# Shaping a minibinder against the antitoxin HicB

An exposed β-strand offers a binder backbone hydrogen bonds, but little to distinguish it from any other strand. Recognition also requires side chains that fit the surroundings. On the antitoxin HicB from Methyloligella halotolerans, those surroundings mix greasy helical surface, charged groups and loops. All structures and binding effects here were predicted by computer, not measured.

Target sequence: MHCMYPAEIEGSEGDYVATFRDLPEAKGCGPTREKAIKKARKALDAALRHRMKEGEPLPPPSKAQIREILVTPFAEMAAKSLIVRTCQASGLKRADLARHLGLKKKALKKLLDPNHESSIAEIETALRGFGYELAVGCFSQRELQP

Starting binder: SVEDLTDQEIVDRLTALTKRRVHEALGIPEENVEVQIFDYDLEKGYFIAAYEDKIEAEALLNN

The predicted pose of the binder on its target:
């Protein structure tokens, strides 16, 4: 669960609020649970992007408690979060990292910029440099049954 | 049924599905496949993930 954060949803019909223990600034409100969760996902994505832009640490996700659900940022930010954490864990300086990934320094800077819209090709290149392959898949609900 | 599953149970099943599919396509033993689920949608039936072969990933670090 590298990019899934536990959220607590409180309230009742017409007034639901979803909050994140790991990111107190992220909050989603709505008249239904589903709408509050949708807003919370947007808020989570924005909070992670803001921390990344300001150089603040991205908190590791806590384990979900029994009443909590898991919420992810949007897929681009989820992938960028994995890239950022892997870069930090590598211990490589920006110049060495750019060389390892086969990127110019400016391209690496844009990849790590949360406000730069990265292409699928850019994300795949970075992930492959760390041994990851990007997968997009379909499934039926039948395939998830035991 | 699927609607009775927690989000963590759904993630675990999608992880297992991905490991099985990677094994079937590439021959990598399932225990060597690490999976990160980025997103999924139960109603639309899609997911986005990253996977790695632990053995090959270690080799990349030594290159």
């Amino acid at each position: 669960m590298h990019c899934m954060y536990p959220a607590e949803i409180e309230g009742s019909e017409g007034d639901y609020v979803a909050t994140f223990r790991d990111l107190p600034e992220a909050k989603g409100c709505g008249p239904t649970r589903e709408k509050a969760i949708k807003k919370a996902r947007k808020a989570l994505d924005a909070a992670l992007r803001h921390r990344m832009k300001e150089g603040e640490p991205l908190p590791p996700p806590s384990k979900a408690q029994i009443r909590e659900i898991l919420v992810t940022p949007f897929a681009e930010m989820a992938a960028k979060s994995l890239i950022v954490r892997t870069c930090q864990a590598s211990g490589l300086k920006r110049a060495d990292l750019a060389r390892h990934l086969g990127l110019k320094k400016k391209a690496l800077k844009k990849l790590l910029d949360p406000n730069h819209e990265s292409s699928i090709a850019e994300i795949e290149t970075a992930l492959r440099g760390f041994g990851y392959e990007l997968a997009v898949g379909c499934f039926s609900q039948r395939e998830l049954q035991p | 049924s699927v609607e009775d599953l927690t989000d963590q149970e759904i993630v675990d099943r999608l992880t297992a599905l991905t490991k099985r599919r990677v094994h079937e396509a590439l021959g990598i033993p399932e225990e060597n496949v690490e999976v990160q689920i980025f997103d999924y949608d139960l109603e639309k039936g899609y997911f986005i993930a990253a996977y790695e072969d632990k053995i090959e990933a270690e080799a990349l670090l030594n290159n």

The 63-residue binder paired its second strand with target residues Glu133 to Phe139. At each step, a script made replacements in the template, the best binder so far.

## Step 1: Phe38 to Thr

With Phe38 replaced by Thr, predicted binding suffered badly. The ring, on the binder's first strand, had rested against the target's Ala78, Ala79, Leu82 and Leu134. The variant could not be docked convincingly, perhaps because threonine is too short and polar for that greasy patch.

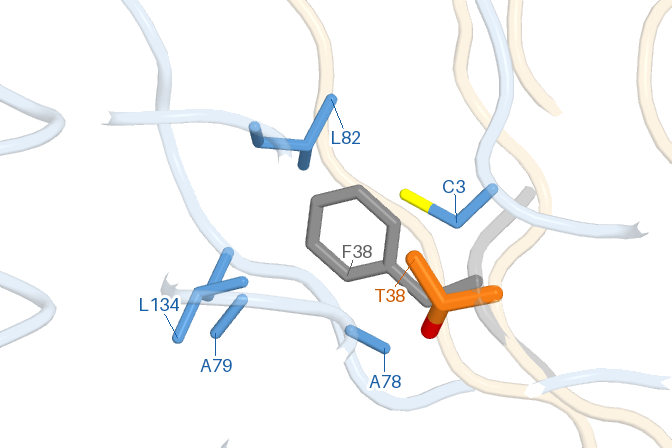
Phe38 to Thr beside Ala78, Ala79, Leu82 and Leu134, with the old side chain gray, the new one orange and target residues blue. The close-ups each come from a single predicted structure, whose polar contacts are dashed; some don't hold up in repeat predictions, and the text doesn't count them.

## Step 2: Ala49 to Gln

The expected effect of Ala49 to Gln on affinity was beneficial. Both residues made a backbone hydrogen bond to target Ala135, but glutamine also lay against it, plausibly reinforcing the strand pairing. Elsewhere, the binder's first helix picked up contacts with target His2 and Ile69, while binder Gln8 and Tyr51 lost some packing. This became the template.

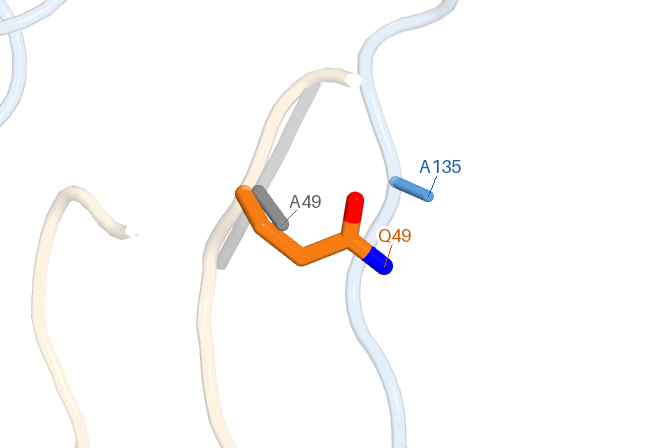
Ala49 to Gln beside target Ala135.

## Step 3: Glu52 to Arg

The Glu52 to Arg variant gained predicted strength over the template. At the end of the pairing strand, glutamate had touched and hydrogen-bonded to target Tyr132. Arginine kept the packing, reached Gly131 and bonded instead to the backbone of Phe130. Its long hydrogen-bond donor probably suited that backbone, and it was carried forward.

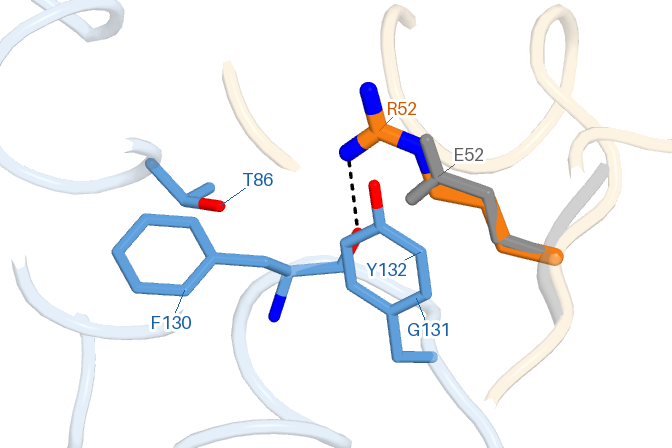
Glu52 to Arg near target Phe130, Gly131 and Tyr132.

## Step 4: Tyr46 to Val

When Tyr46 became Val, predicted binding was essentially unaffected. On the pairing strand, tyrosine had only grazed target Val136 to Phe139, and valine brushed most of the same stretch. The ring apparently contributed little. The template stayed.

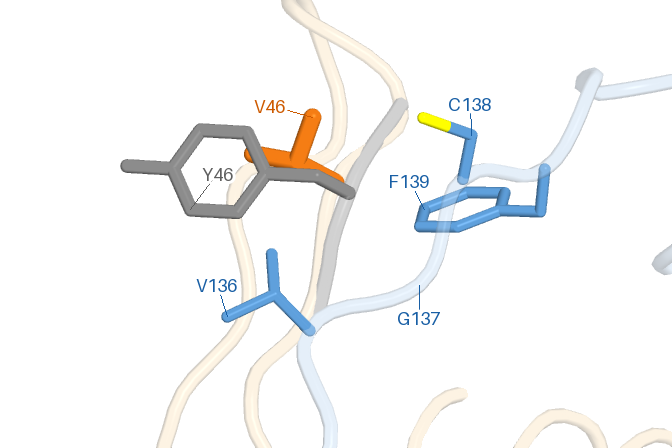
Tyr46 to Val alongside target Val136 to Phe139.

## Step 5: Val2 to Thr

No real effect on affinity was expected from Val2 to Thr. In the binder's opening loop, the similarly shaped threonine kept valine's contacts with target Gln141 and Leu144 and added a hydrogen bond to Gln141. That bond may merely have replaced one to water. Valine stayed.

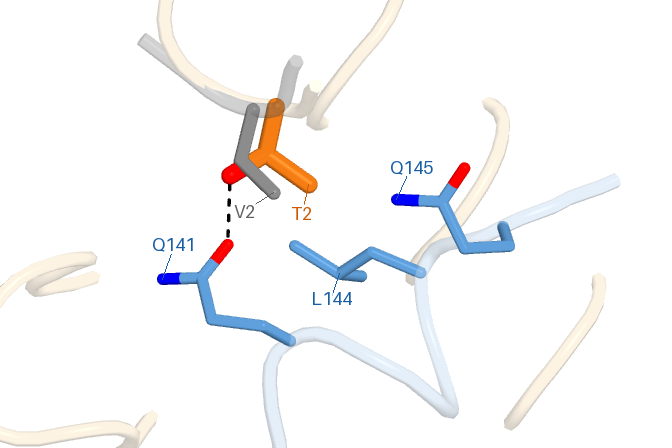
Val2 to Thr near target Gln141, Leu144 and Gln145.

## Step 6: Arg13 to Ile, Thr15 to Ile, Arg21 to Phe, Arg52 to Tyr

This variant's modelled interaction was far weaker than the template's. Binder Arg13, Arg21 and Arg52 had bonded to the target backbone at Leu144, Cys138 and Phe130, respectively, while Thr15 had only skimmed Met1. No reliable complex emerged. Losing the arginines is a plausible cause, but no single replacement can be blamed.

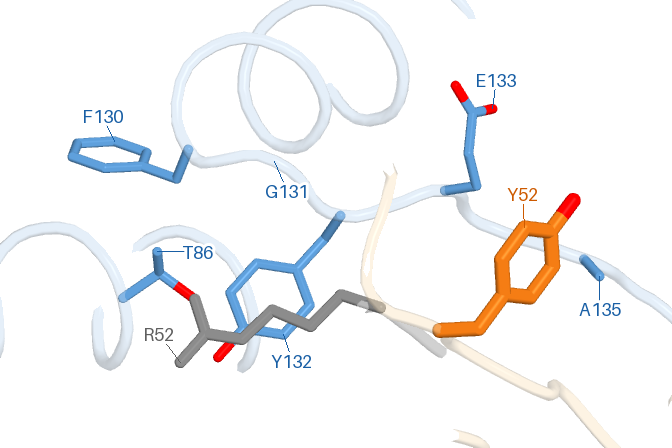
Arg52 to Tyr near target Phe130, Gly131 and Tyr132.

## Step 7: Phe38 to Met, Asp41 to Glu, Arg52 to His, Ala57 to Gly

Under these replacements, predicted binding fell sharply. Met38 touched target Cys3, Ala78 and Ala79, but lacked phenylalanine's contacts with Leu82 and Leu134 and its backbone bond to Thr72. His52 retained only the packing against target Tyr132. Binder positions 41 and 57 stayed marginal, though glycine can destabilize a helix. Any of these changes could have contributed.

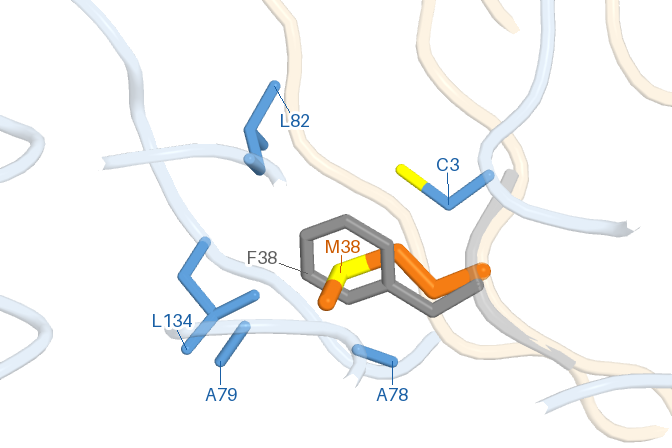
Phe38 to Met among target Cys3, Ala78, Ala79, Leu82 and Leu134.

## Step 8: Leu60 to Ile

Leu60 to Ile had no clear effect on computed affinity. From the binder's second helix, both isomers only brushed the target around His100, Gly129 and Gly131, so their branching probably mattered little. Leucine stayed.

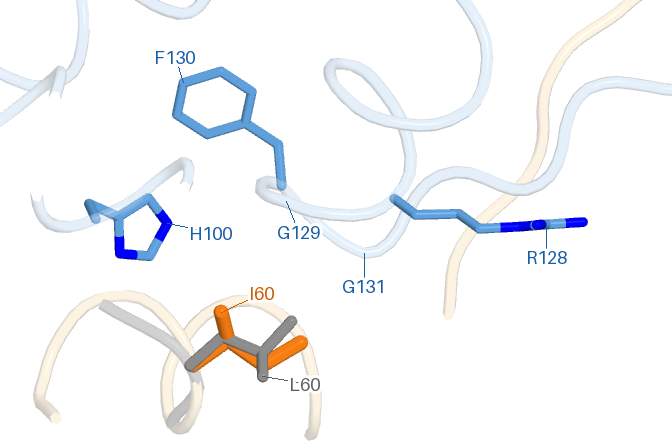
Leu60 to Ile near target His100 and Arg128 to Gly131.

## Step 9: Ile48 to Met

The Ile48 to Met variant lost much of the template's predicted strength. Isoleucine had scarcely met target Leu134 to Val136, yet the variant had no dependable binding arrangement. The contacts do not explain this. Possibly the β-branched isoleucine steadied the pairing strand or the binder's fold.

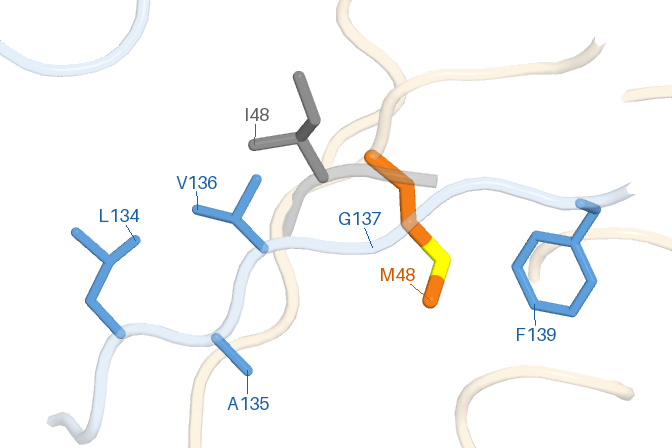
Ile48 to Met near target Leu134, Ala135 and Val136.

## Step 10: Tyr46 to Trp

With Tyr46 enlarged to Trp, predicted binding held steady. Like valine, tryptophan merely skirted target Gly137 to Phe139, suggesting there was no pocket here to fill. The template was unchanged.

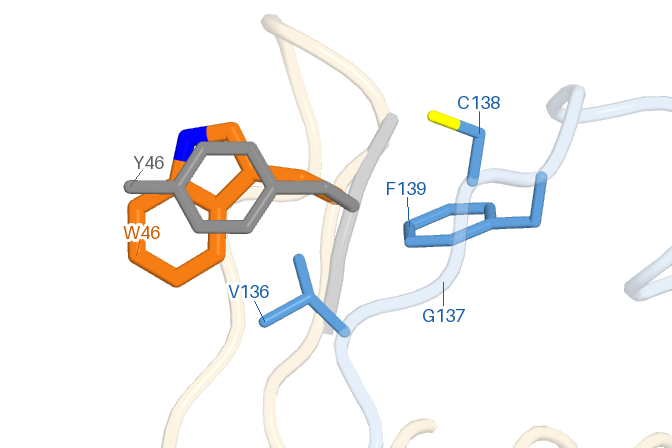
Tyr46 to Trp alongside target Val136 to Phe139.

## Step 11: Leu17 to His, Tyr51 to Gly, Arg52 to Leu, Leu61 to Tyr

The expected effect of this set on affinity was severely detrimental. Binder Tyr51 had paired with target Glu133, Arg52 had bonded to Phe130, Leu61 had rested on His100 and Phe130, and Leu17 had grazed Phe139 and Glu143. No credible complex formed. Glycine may have loosened the strand, and leucine cannot supply arginine's hydrogen bond, but the effects cannot be separated.

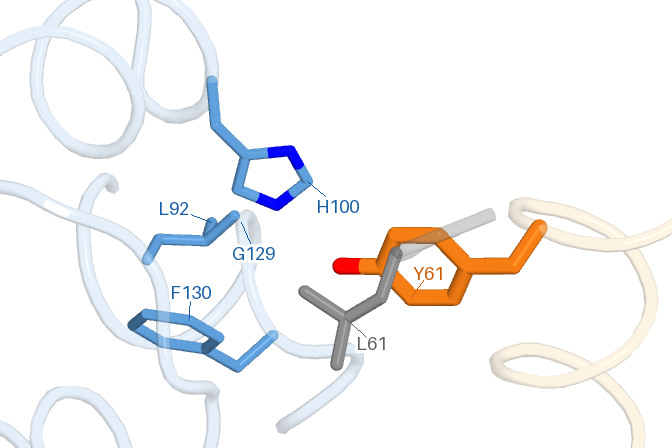
Leu61 to Tyr, laid onto the earlier design's pose, near target Leu92, His100, Gly129 and Phe130.

## Step 12: Asp7 to Thr, Ile10 to Val, Phe38 to Leu, Tyr46 to Val

This variant's modelled interaction was stronger than the template's. Thr7, in the first helix, preserved aspartate's contacts with target Ile69 and Leu70. Leu38 gave up target Leu82 and Leu134 and gained Ala78, packing as methionine had but keeping the backbone bond to Thr72. Val10 made no lasting contact, and Val46 remained peripheral.

Elsewhere, binder Gln8 regained target Leu70, and binder Asp39 formed a salt bridge with target Arg41. No replacement earned individual credit, and all four entered the template.

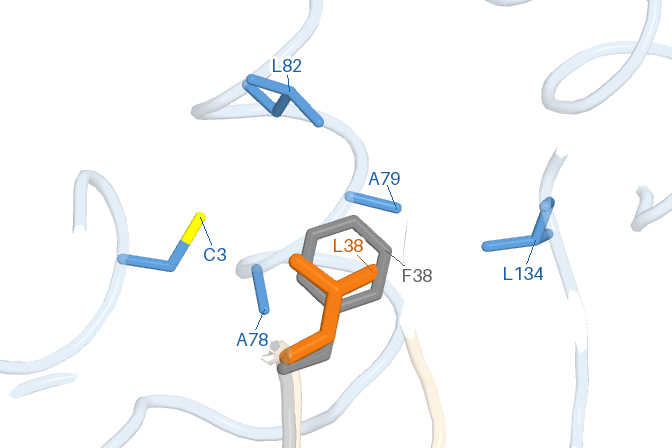
Phe38 to Leu among target Cys3, Ala78, Ala79, Leu82 and Leu134.

## Step 13: Arg52 to Tyr

With Arg52 alone changed to Tyr, predicted binding dropped steeply. Tyrosine still touched target Tyr132 but lost Gly131 and the bond to Phe130, while binder Leu61 slipped off target His100. This suggested that arginine's reach and hydrogen bonding mattered more than bulk.

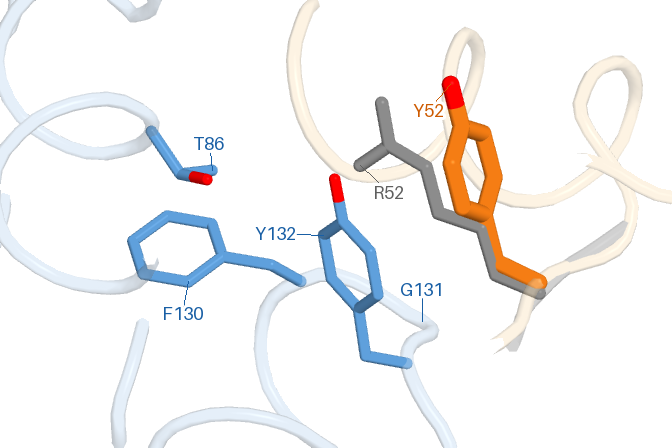
Arg52 to Tyr near target Thr86, Phe130, Gly131 and Tyr132.

## Step 14: Arg13 to Ala, Gln49 to Thr, Ala50 to Pro, Leu60 to Asn

The effect on computed affinity was strongly unfavorable. Ala13 lost arginine's bond to target Leu144 and contact with Pro146. Thr49 kept only the backbone pairing with target Ala135, and Asn60 had no steady contact. Pro50 added target Leu82 and Leu134, but proline lacks a backbone NH and may have distorted the strand. Binder Thr7 also lost its bond to target Leu70, so the blame could not be assigned.

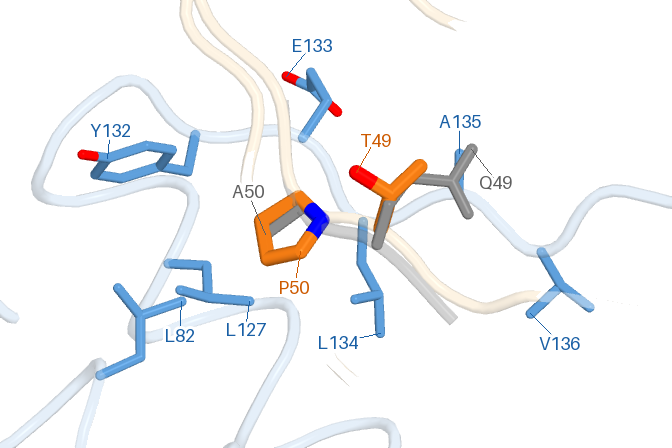
Ala50 to Pro and Gln49 to Thr near target Leu82 and Tyr132 to Val136.

## Step 15: Ala50 to Leu

The Ala50 to Leu variant lost predicted strength against the template. Alanine had packed only against target Tyr132, whereas leucine also reached Leu82, Leu127 and Leu134. However, binder Leu38 came away from target Ala78 and Ala79, suggesting that the added bulk disturbed the neighboring fit.

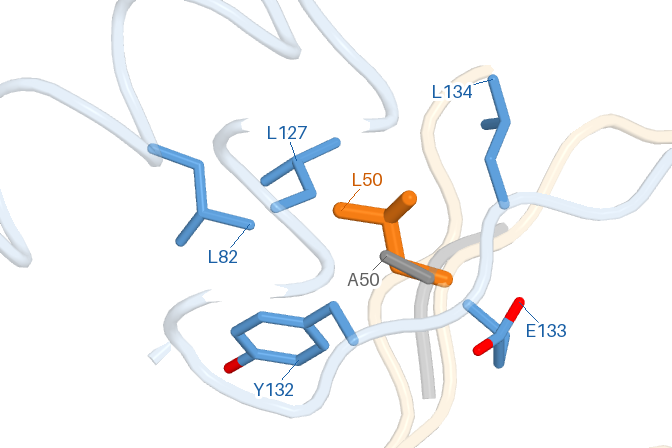
Ala50 to Leu among target Leu82, Leu127, Tyr132 and Leu134.

## Step 16: Arg21 to Met

When Arg21 became Met, predicted binding suffered heavily. From the first helix, arginine had made a salt bridge with target Glu143 and a hydrogen bond to the Cys138 backbone. Uncharged methionine can reproduce neither, which probably explains why it gave no trustworthy complex.

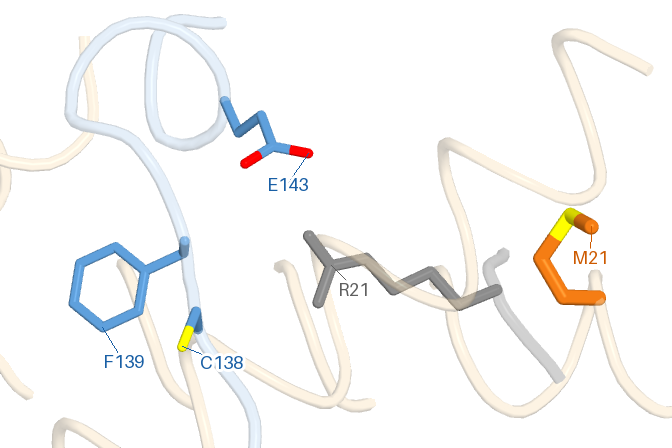
Arg21 to Met, laid onto the earlier design's pose, near target Cys138, Phe139 and Glu143.

## The resulting design

The best design came from step 12 and carried Thr7, Val10, Leu38, Val46, Gln49 and Arg52. It was predicted to bind far better than the starting binder, with a confidently modelled interface.

Final binder: SVEDLTTQEVVDRLTALTKRRVHEALGIPEENVEVQILDYDLEKGVFIQAYRDKIEAEALLNN

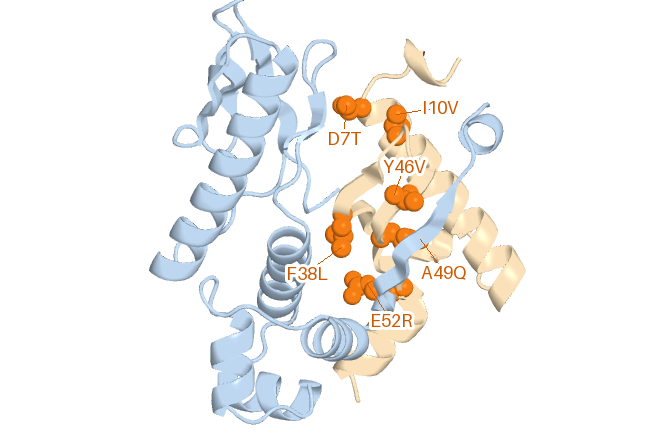
The final complex, with the target pale blue, the binder pale orange and side chains that differ from the start as orange spheres.

## What HicB asks of a binder

The predictions favor a strand whose positions 45, 47, 49 and 51 pair with target Phe139, Gly137, Ala135 and Glu133. Along it, they favor Ile48, Gln49 and a small residue at 50. Arginines suit both ends of the pairing: Arg21 by target Cys138 and Glu143, and Arg52 by target Phe130. Position 38 appears to need a sizeable hydrophobe, Phe or Leu, against the target helix around Ala79.

Binder positions 2, 46 and 60 tolerated the replacements tested singly. The predictions argue against a short polar residue at 38, methionine at 48, extra bulk at 50, or trading away either anchoring arginine.